# Nanobody mutations against a Comamonadaceae helix-turn-helix regulator

The target is a helix-turn-helix transcriptional regulator from Comamonadaceae, and the sequence used may be a single domain of it.

Target sequence: MERTFSTSEEPTPEERAASSFRMLEAACREAGHFITGDGRVTDEAVAGLLGIAKDTLANWRAEGKGPRHYRIGIKGGRVTYRLDDLARWIESTRDDGPC

Starting nanobody (VHH): QVQLVESGGGLVQAGGSLRLSCAASRSVLRLFNMGWYRQAPGKQRELVADINIDGSTNYADSVKGRFTIARDNAKNTAYLQMNSLKPEDTAVYYCNAENVLLGFIGLWGQGTQVTVSS

Predicted structure:
């Protein structure tokens, strides 16, 4: 279904995000990162996928930027990221850097 | 911290071979295009070879037919096989990785010395 090119021969933003999602998912499987049933991974997995430090992700969270994140557990214990949110964030950031 | 670690350099006679390795400690290199650069004393750093995530490769003209770049995503490692080494290949060799999803994210190694004696 989603195999057609756009008429301009450039992928749409949605197609680019879907491609990024598939790349992230494949990289997680190869690296052995656990993916929850709703498509979430740990902040350590995200740091590894992007090639940045966990502290960089934490700073982005504190500054209100970076990929959308979710806290799991009582008192907001563990931080997780959905791979689909990460893919959309990557697409929106590709030319401009993180904000 | 995220680091690339090169190994496999050393002293070798002209005509000999070395294999350089570049391993990442914490990164998932499947998402990175990988490259080897070199810098001889008094010269600018130059690209030697690169390998994209799809496996396609490019080589500097000076090394074509003698050097082979490869990647092993399961081991999170890239390799540079250097055959028929010449004294002019003497340099510090650096590994580089550039994230294919976020191009401003890149990694560099500390370098490994390759010395080719006559």
């Amino acid at each position: 279904m989603e195999r057609t090119f756009s008429t301009s021969e450039e992928p749409t933003p949605e197609e680019r995000a879907a491609s990024s999602f598939r790349m992230l998912e494949a990289a997680c499987r190869e690296a052995g990162h656990f993916i929850t049933g709703d498509g979430r991974v740990t902040d350590e997995a995200v740091a590894g996928l992007l090639g940045i430090a966990k502290d960089t992700l934490a700073n982005w969270r504190a500054e209100g930027k970076g990929p959308r994140h979710y806290r799991i557990g009582i008192k907001g214990g563990r931080v997780t990221y959905r791979l689909d949110d990460l893919a959309r964030w990557i697409e929106s950031t590709r030319d401009d850097g993180p904000c | 911290q995220v680091q690339l670690v090169e190994s496999g350099g050393g002293l070798v006679q002209a005509g000999g071979s070395l294999r350089l390795s570049c391993a990442a400690s914490r990164s998932v290199l499947r998402l990175f295009n990988m490259g080897w650069y070199r810098q001889a004393p008094g010269k600018q750093r130059e690209l030697v070879a690169d390998i994209n995530i799809d496996g396609s490769t490019n080589y500097a003209d000076s090394v074509k037919g003698r050097f082979t770049i490869a990647r092993d995503n399961a081991k999170n490692t890239a390799y540079l096989q250097m055959n028929s080494l010449k004294p002019e290949d003497t340099a510090v060799y650096y590994c580089n990785a550039e994230n294919v999803l976020l191009g401003f994210i890149g990694l560099w190694g500390q370098g490994t010395q390759v010395t080719v004696s006559s």

The site is a largely hydrophobic helical surface, including target M23, L24, A27, L49, L50, W89 and I90, with a loop at G51 and I52 beside it. The nanobody meets it mainly through CDR1 and CDR3. Numbering is sequential along each chain and follows no antibody scheme.

All structures and binding changes here come from a computer model that rates predicted interfaces, and none is measured. Every mutation is in the nanobody, and each mutant is compared with the parent, the best design up to that point.

## L31Y

L31Y scores far below the parent. In CDR1, L31 rests against target M23, A27 and L49, a nonpolar patch well suited to leucine. With tyrosine the model finds no reliable binding position, perhaps because the larger, polar-tipped ring fits the patch poorly.

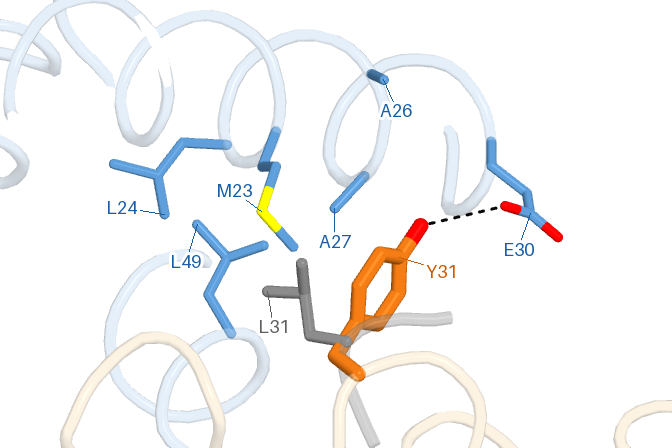
L31Y near target M23, A27 and L49, with the old side chain in gray, the new one in orange and target residues in blue. Only one of the repeated predictions is pictured each time, with dashes for its possible hydrogen bonds; some don't hold up in repeat predictions, and the text doesn't count them.

## R30S+L101F+F104W

Predicted affinity rises with R30S+L101F+F104W, which becomes the parent. In CDR1, serine gives up R30's salt bridge to target E30. In CDR3, F101 keeps leucine's contacts with target S20, M23, L24 and I90 and its backbone hydrogen bond to R94. W104 still lies against target G97 and P98, but also reaches W60 and hydrogen-bonds to the R94 backbone. The larger aromatics may outweigh the lost salt bridge, though no single mutation can be credited.

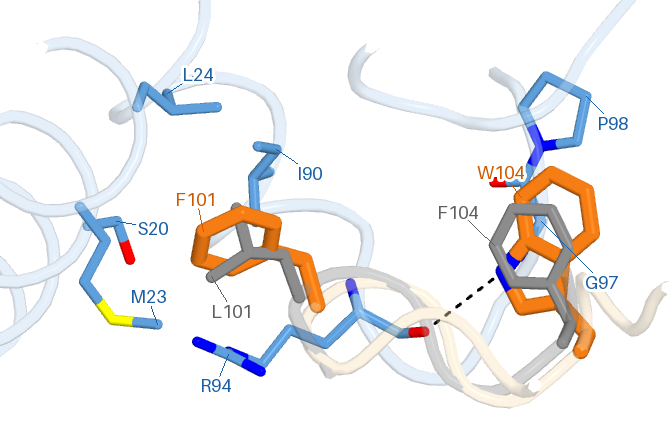
L101F and F104W with target S20, M23, L24, I90, R94, G97 and P98.

## L31M+L107M

L31M+L107M ranks far worse than the parent. M31 holds on to target A27 and L49 but loses M23. In CDR3, L107 only grazes target G51, and M107 has no lasting contact. Flexible methionine may fill the patch at position 31 less snugly than leucine, but the pair leaves the cause open.

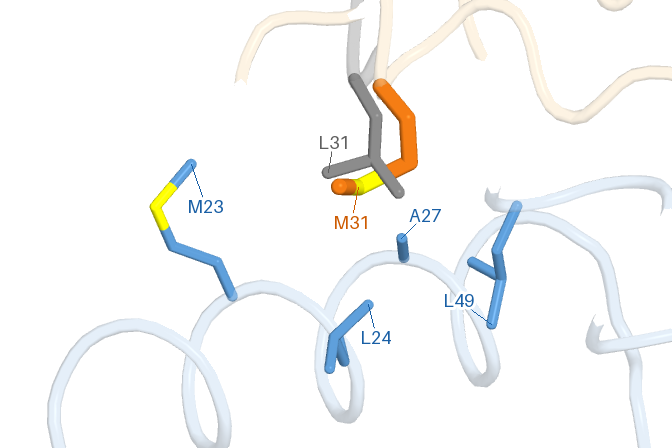
L31M with target M23, L24, A27 and L49.

## F32L

With F32L, predicted affinity falls sharply. The CDR1 phenylalanine lies against target G51, and the leucine mutant cannot be placed with confidence. Glycine leaves its backbone exposed, so a flat ring may cover it better than a branched side chain does.

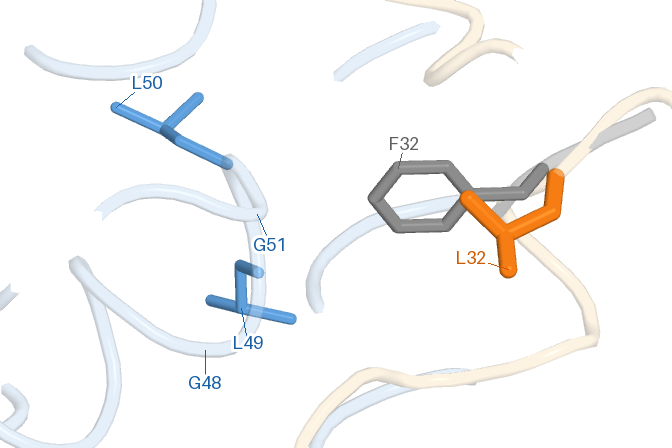
F32L beside target G48, L49, L50 and G51.

## S30P+F101I

S30P+F101I scores well below the parent and yields no dependable complex. S30 only brushes target A27 and E30, while F101 sits among S20, M23, L24 and I90. Proline could distort CDR1, or isoleucine, which branches close to the backbone, could fit badly where both leucine and phenylalanine are accepted.

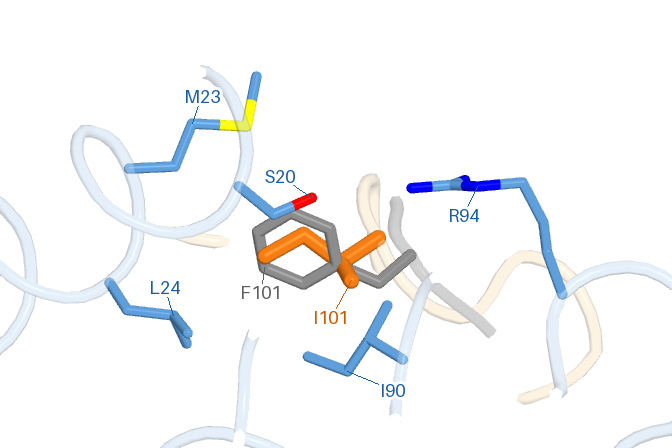
F101I with target S20, M23, L24, I90 and R94.

## R26E

R26E ranks about level with the parent and is not kept. R26 in CDR1 forms a salt bridge with target E44 in the starting design, but in this parent it merely skims E44 and G48. Glutamate skims G48 alone, and framework V2 picks up target A53. The indifference to charge reversal suggests that position 26 contributes little here.

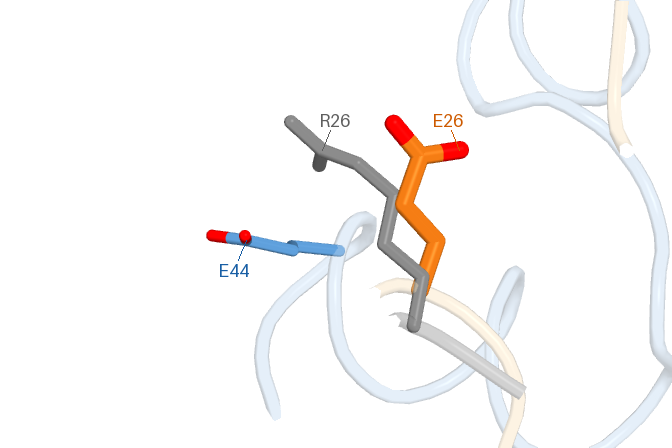
R26E next to target E44.

## V28P

V28P scores above the parent and is carried forward. In CDR1, V28 contacts target A27, A31, G48 and L49, with a backbone hydrogen bond to G48. Proline has no amide hydrogen to donate and keeps only A27 and L49. However, nanobody S27 now hydrogen-bonds to the target G48 backbone, and L107 settles onto target G51. Proline may hold the loop in a shape that favors these contacts.

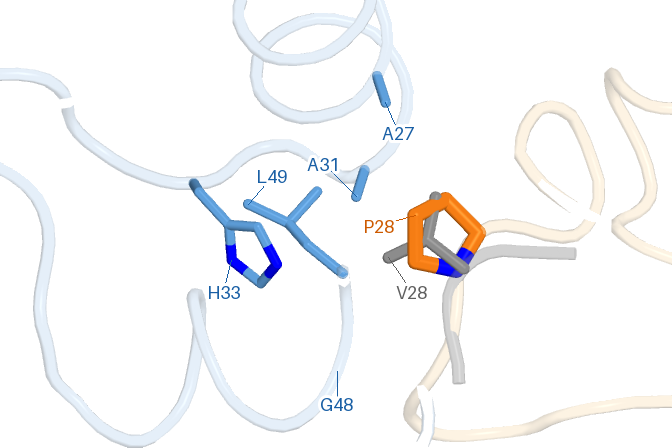
V28P with target A27, A31, G48 and L49.

## G103P

Predicted affinity rises with G103P, making it the new parent. Neither residue at this CDR3 position touches the target consistently. Nearby, L102 gains contact with target L50 while I105 loses it. That exchange does not clearly explain the gain, but replacing flexible glycine with proline may steady the loop in its bound shape.

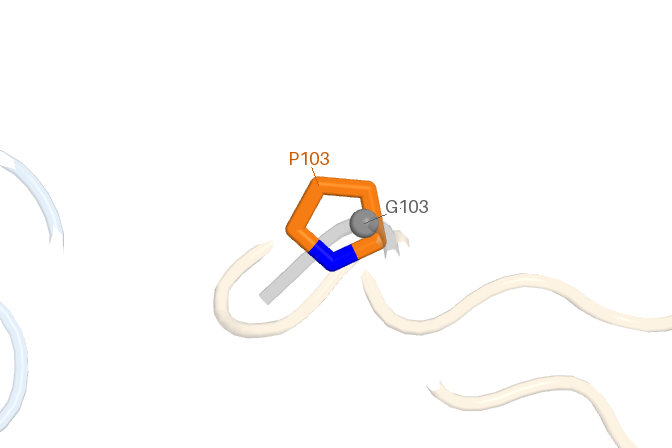
G103P, with no target residue close enough to be drawn.

## S30L+F101G

S30L+F101G ranks much worse, and the model cannot settle on a bound arrangement. In this parent S30 hydrogen-bonds to target E30, which a leucine side chain cannot do. Glycine removes the ring that covers target S20, M23, L24 and I90. Losing that much nonpolar surface is a plausible cause, although the mutations are not tested separately.

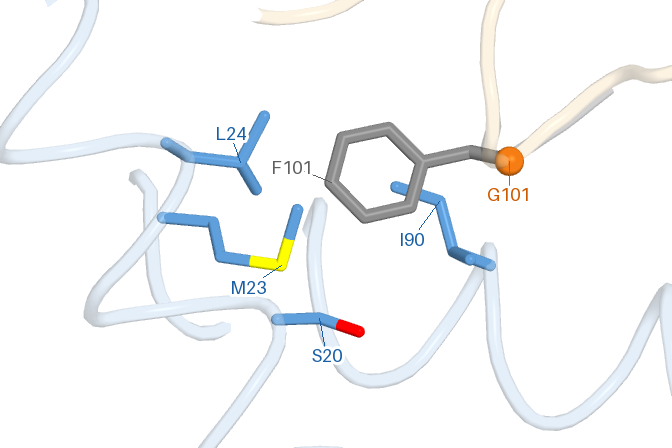
F101G laid onto the parent's pose, with target S20, M23, L24 and I90.

## V100I+G106H

V100I+G106H ranks better and takes over as parent. Both positions are in CDR3. V100 hardly reaches target M23, whereas the longer isoleucine sits against it, and F101 gives up its own M23 contact. Position 106 makes no stable target contact as either glycine or histidine. Closer packing on M23 could account for the gain, but so could an effect of H106 on the loop.

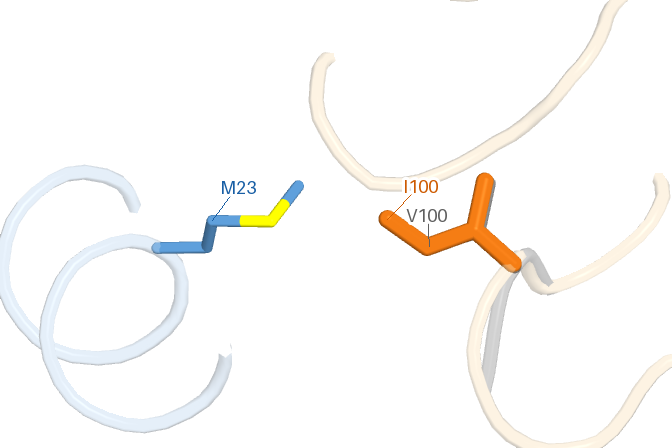
V100I beside target M23.

## S27R+N99M

Predicted affinity falls steeply for S27R+N99M, which has no trustworthy modelled complex. S27 in CDR1 hydrogen-bonds to the backbone of target G48, and N99 in CDR3 to that of L49 and L50. Methionine cannot reproduce asparagine's bonds, and arginine may be too long to stand in for serine. Either change could disrupt the hold on this stretch of backbone.

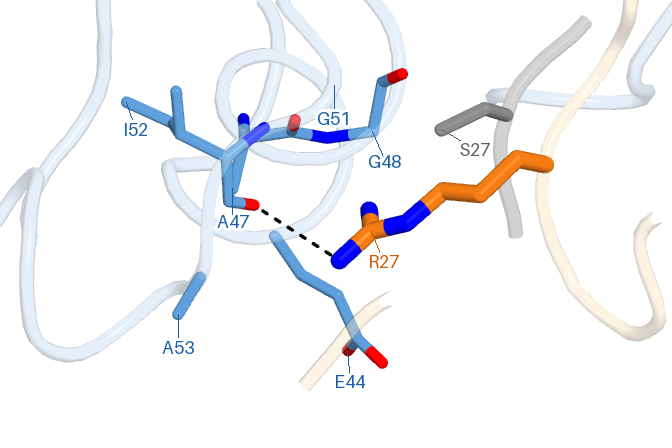
S27R near target E44, A47, G48 and G51.

## L31Y on a later parent

L31Y scores far below this parent too. A complex is modelled this time, and Y31 retains target A27 but loses M23 and L49. Elsewhere, P28 leaves target A27 and I105 leaves G51, while F101 loses S20 and regains M23 and its backbone bond to R94. These scattered shifts suggest that the ring pushes both loops out of position.

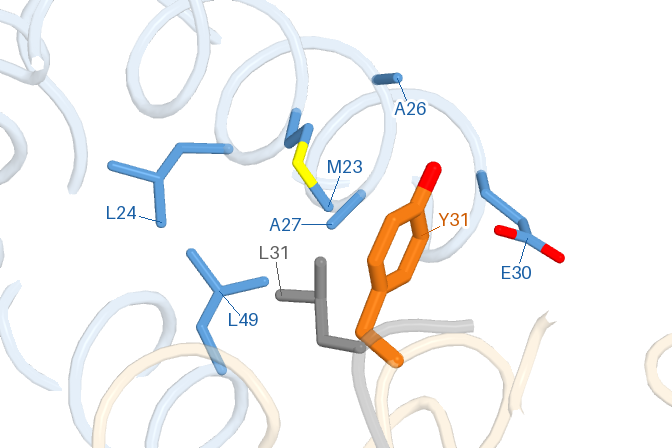
L31Y with target M23, L24, A27, E30 and L49.

## S27L+L107T

S27L+L107T ranks worse than the parent. L27 loses serine's hydrogen bond to target G48 and makes only glancing contact there. T107 replaces leucine's packing on target G51 with a hydrogen bond to its backbone. V2, P28 and F32 gain contacts with target I52, G48 and L49 respectively, but L102 comes off L50 and I105 off G51. The gains apparently fail to cover the losses.

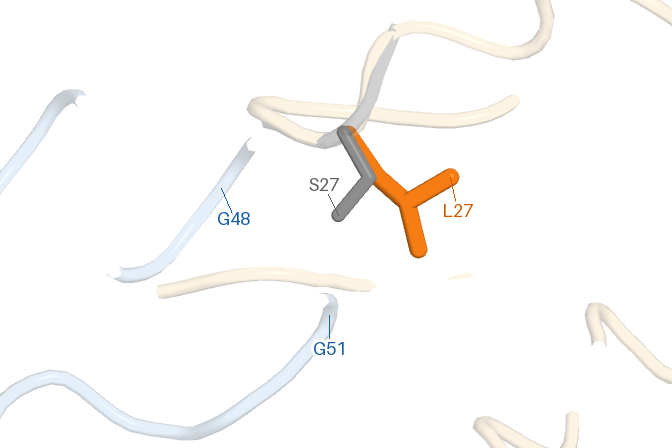
S27L beside target G48 and G51.

## L31M

L31M alone makes predicted affinity fall a long way. Methionine keeps target A27 and L49 but trades M23 for L24. R26 regains its salt bridge to target E44, P28 reaches target A31 and F101 returns to M23, yet these additions do not compensate. Every replacement of L31 that gives a reliable model loses its M23 contact, which suggests that leucine's particular shape matters.

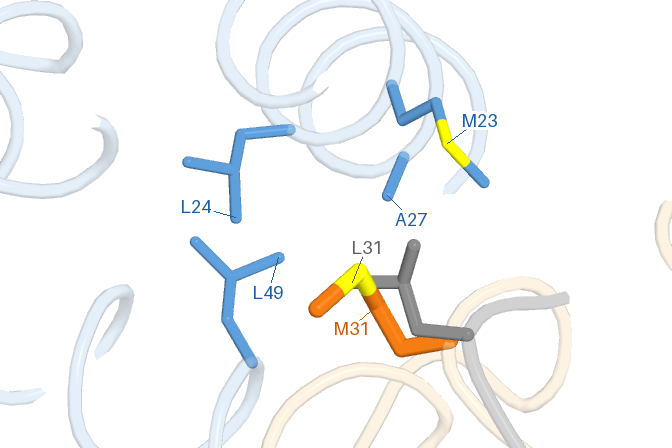
L31M with target M23, L24, A27 and L49.

## F101P+I105M+L107K

F101P+I105M+L107K scores far below the parent, with no credible binding position. All three mutations alter hydrophobic CDR3 contacts: F101 with target S20, L24 and I90, I105 with G51 and I52, and L107 with G51. Proline shrinks the first side chain and constrains the backbone, methionine adds flexibility, and lysine brings a charge. Their effects cannot be separated.

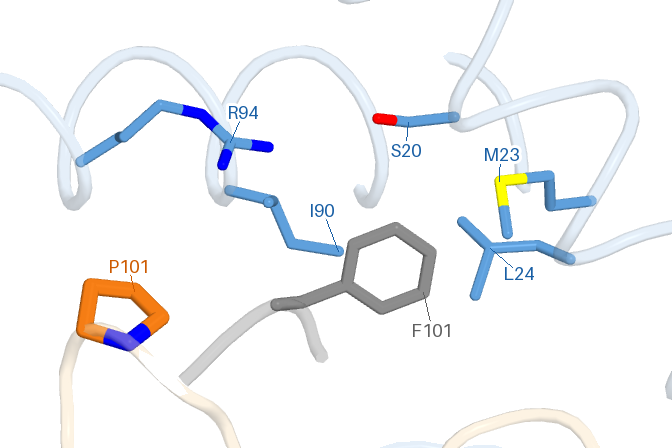
F101P laid onto the parent's pose, with target S20, M23, L24, I90 and R94.

## F32M+I53N

F32M+I53N ranks far worse. M32 does not maintain phenylalanine's contact with target G51, while CDR2 position 53 stays at the fringe of target M23 with either residue. V2 gains target G51 and F101 gains L50, but I105 loses G51 and I52, and L107 loses G51. Together with F32L, this suggests that the ring helps seat the nanobody on the target loop, though I53N may also contribute.

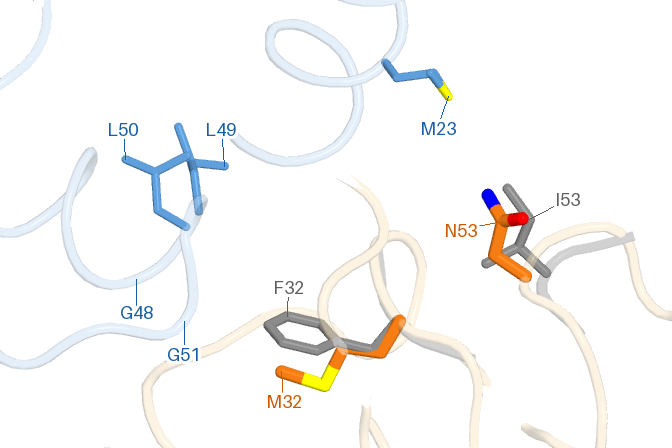
F32M and I53N with target M23, L49, L50 and G51.

## P28V+S30L+I100V

Predicted affinity falls markedly with P28V+S30L+I100V. V28 contacts target G48 in place of A27 and L49, and the bond from S27 to G48 disappears, as does the L107 contact with G51. L30 leans on target A27 and E30 without serine's hydrogen bond. V100 slips off target M23, which F101 picks up. Much of this reverses contacts gained with P28 and I100, but S30L may share the cost.

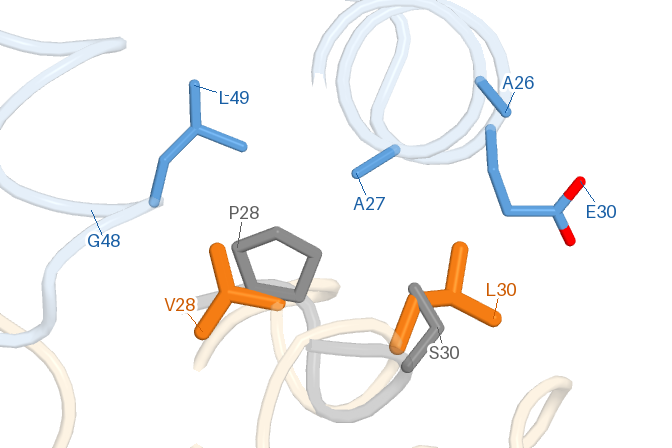
S30L and P28V with target A27, E30, G48 and L49.

## The resulting design

The best design is the V100I+G106H mutant, which carries V28P+R30S+V100I+L101F+G103P+F104W+G106H relative to the start. It ranks far better than the starting nanobody, and its interface is predicted with confidence.

Final sequence: QVQLVESGGGLVQAGGSLRLSCAASRSPLSLFNMGWYRQAPGKQRELVADINIDGSTNYADSVKGRFTIARDNAKNTAYLQMNSLKPEDTAVYYCNAENIFLPWIHLWGQGTQVTVSS

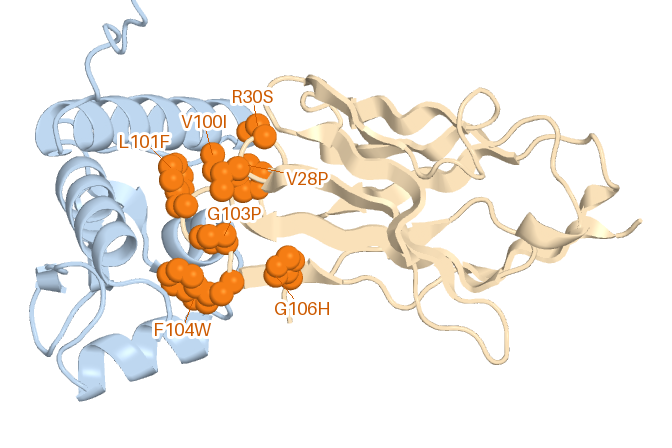
The whole final complex, with the target in pale blue, the nanobody in pale orange and side chains that differ from the start as orange spheres.

## What the predictions favor at this site

The predictions favor closely fitted hydrophobic side chains. In CDR1, the clearest preferences are leucine at 31, against target M23, A27 and L49, and phenylalanine at 32, over target G51. In CDR3, the best design places I100 on target M23, F101 on S20, L24 and I90, L102 on L50, W89 and T93, and W104 on T93 and P98. I105 and L107 cover the target loop around G51. The support for individual CDR3 side chains is weaker, since they are changed only in combinations or, for L102, not at all.

Proline is favored at 28 and 103, probably for loop shape. Small polar side chains supply the hydrogen bonds: S27 and N99 to the target backbone from G48 to L50, and S30 to target E30. The best design does without the starting salt bridges.

The mutations to avoid are tyrosine or methionine at 31 and leucine at 32. Combinations that remove the ring at 32, put glycine, proline or isoleucine at 101, or replace S27, S30 or N99 also score below their parents, even when new contacts appear elsewhere.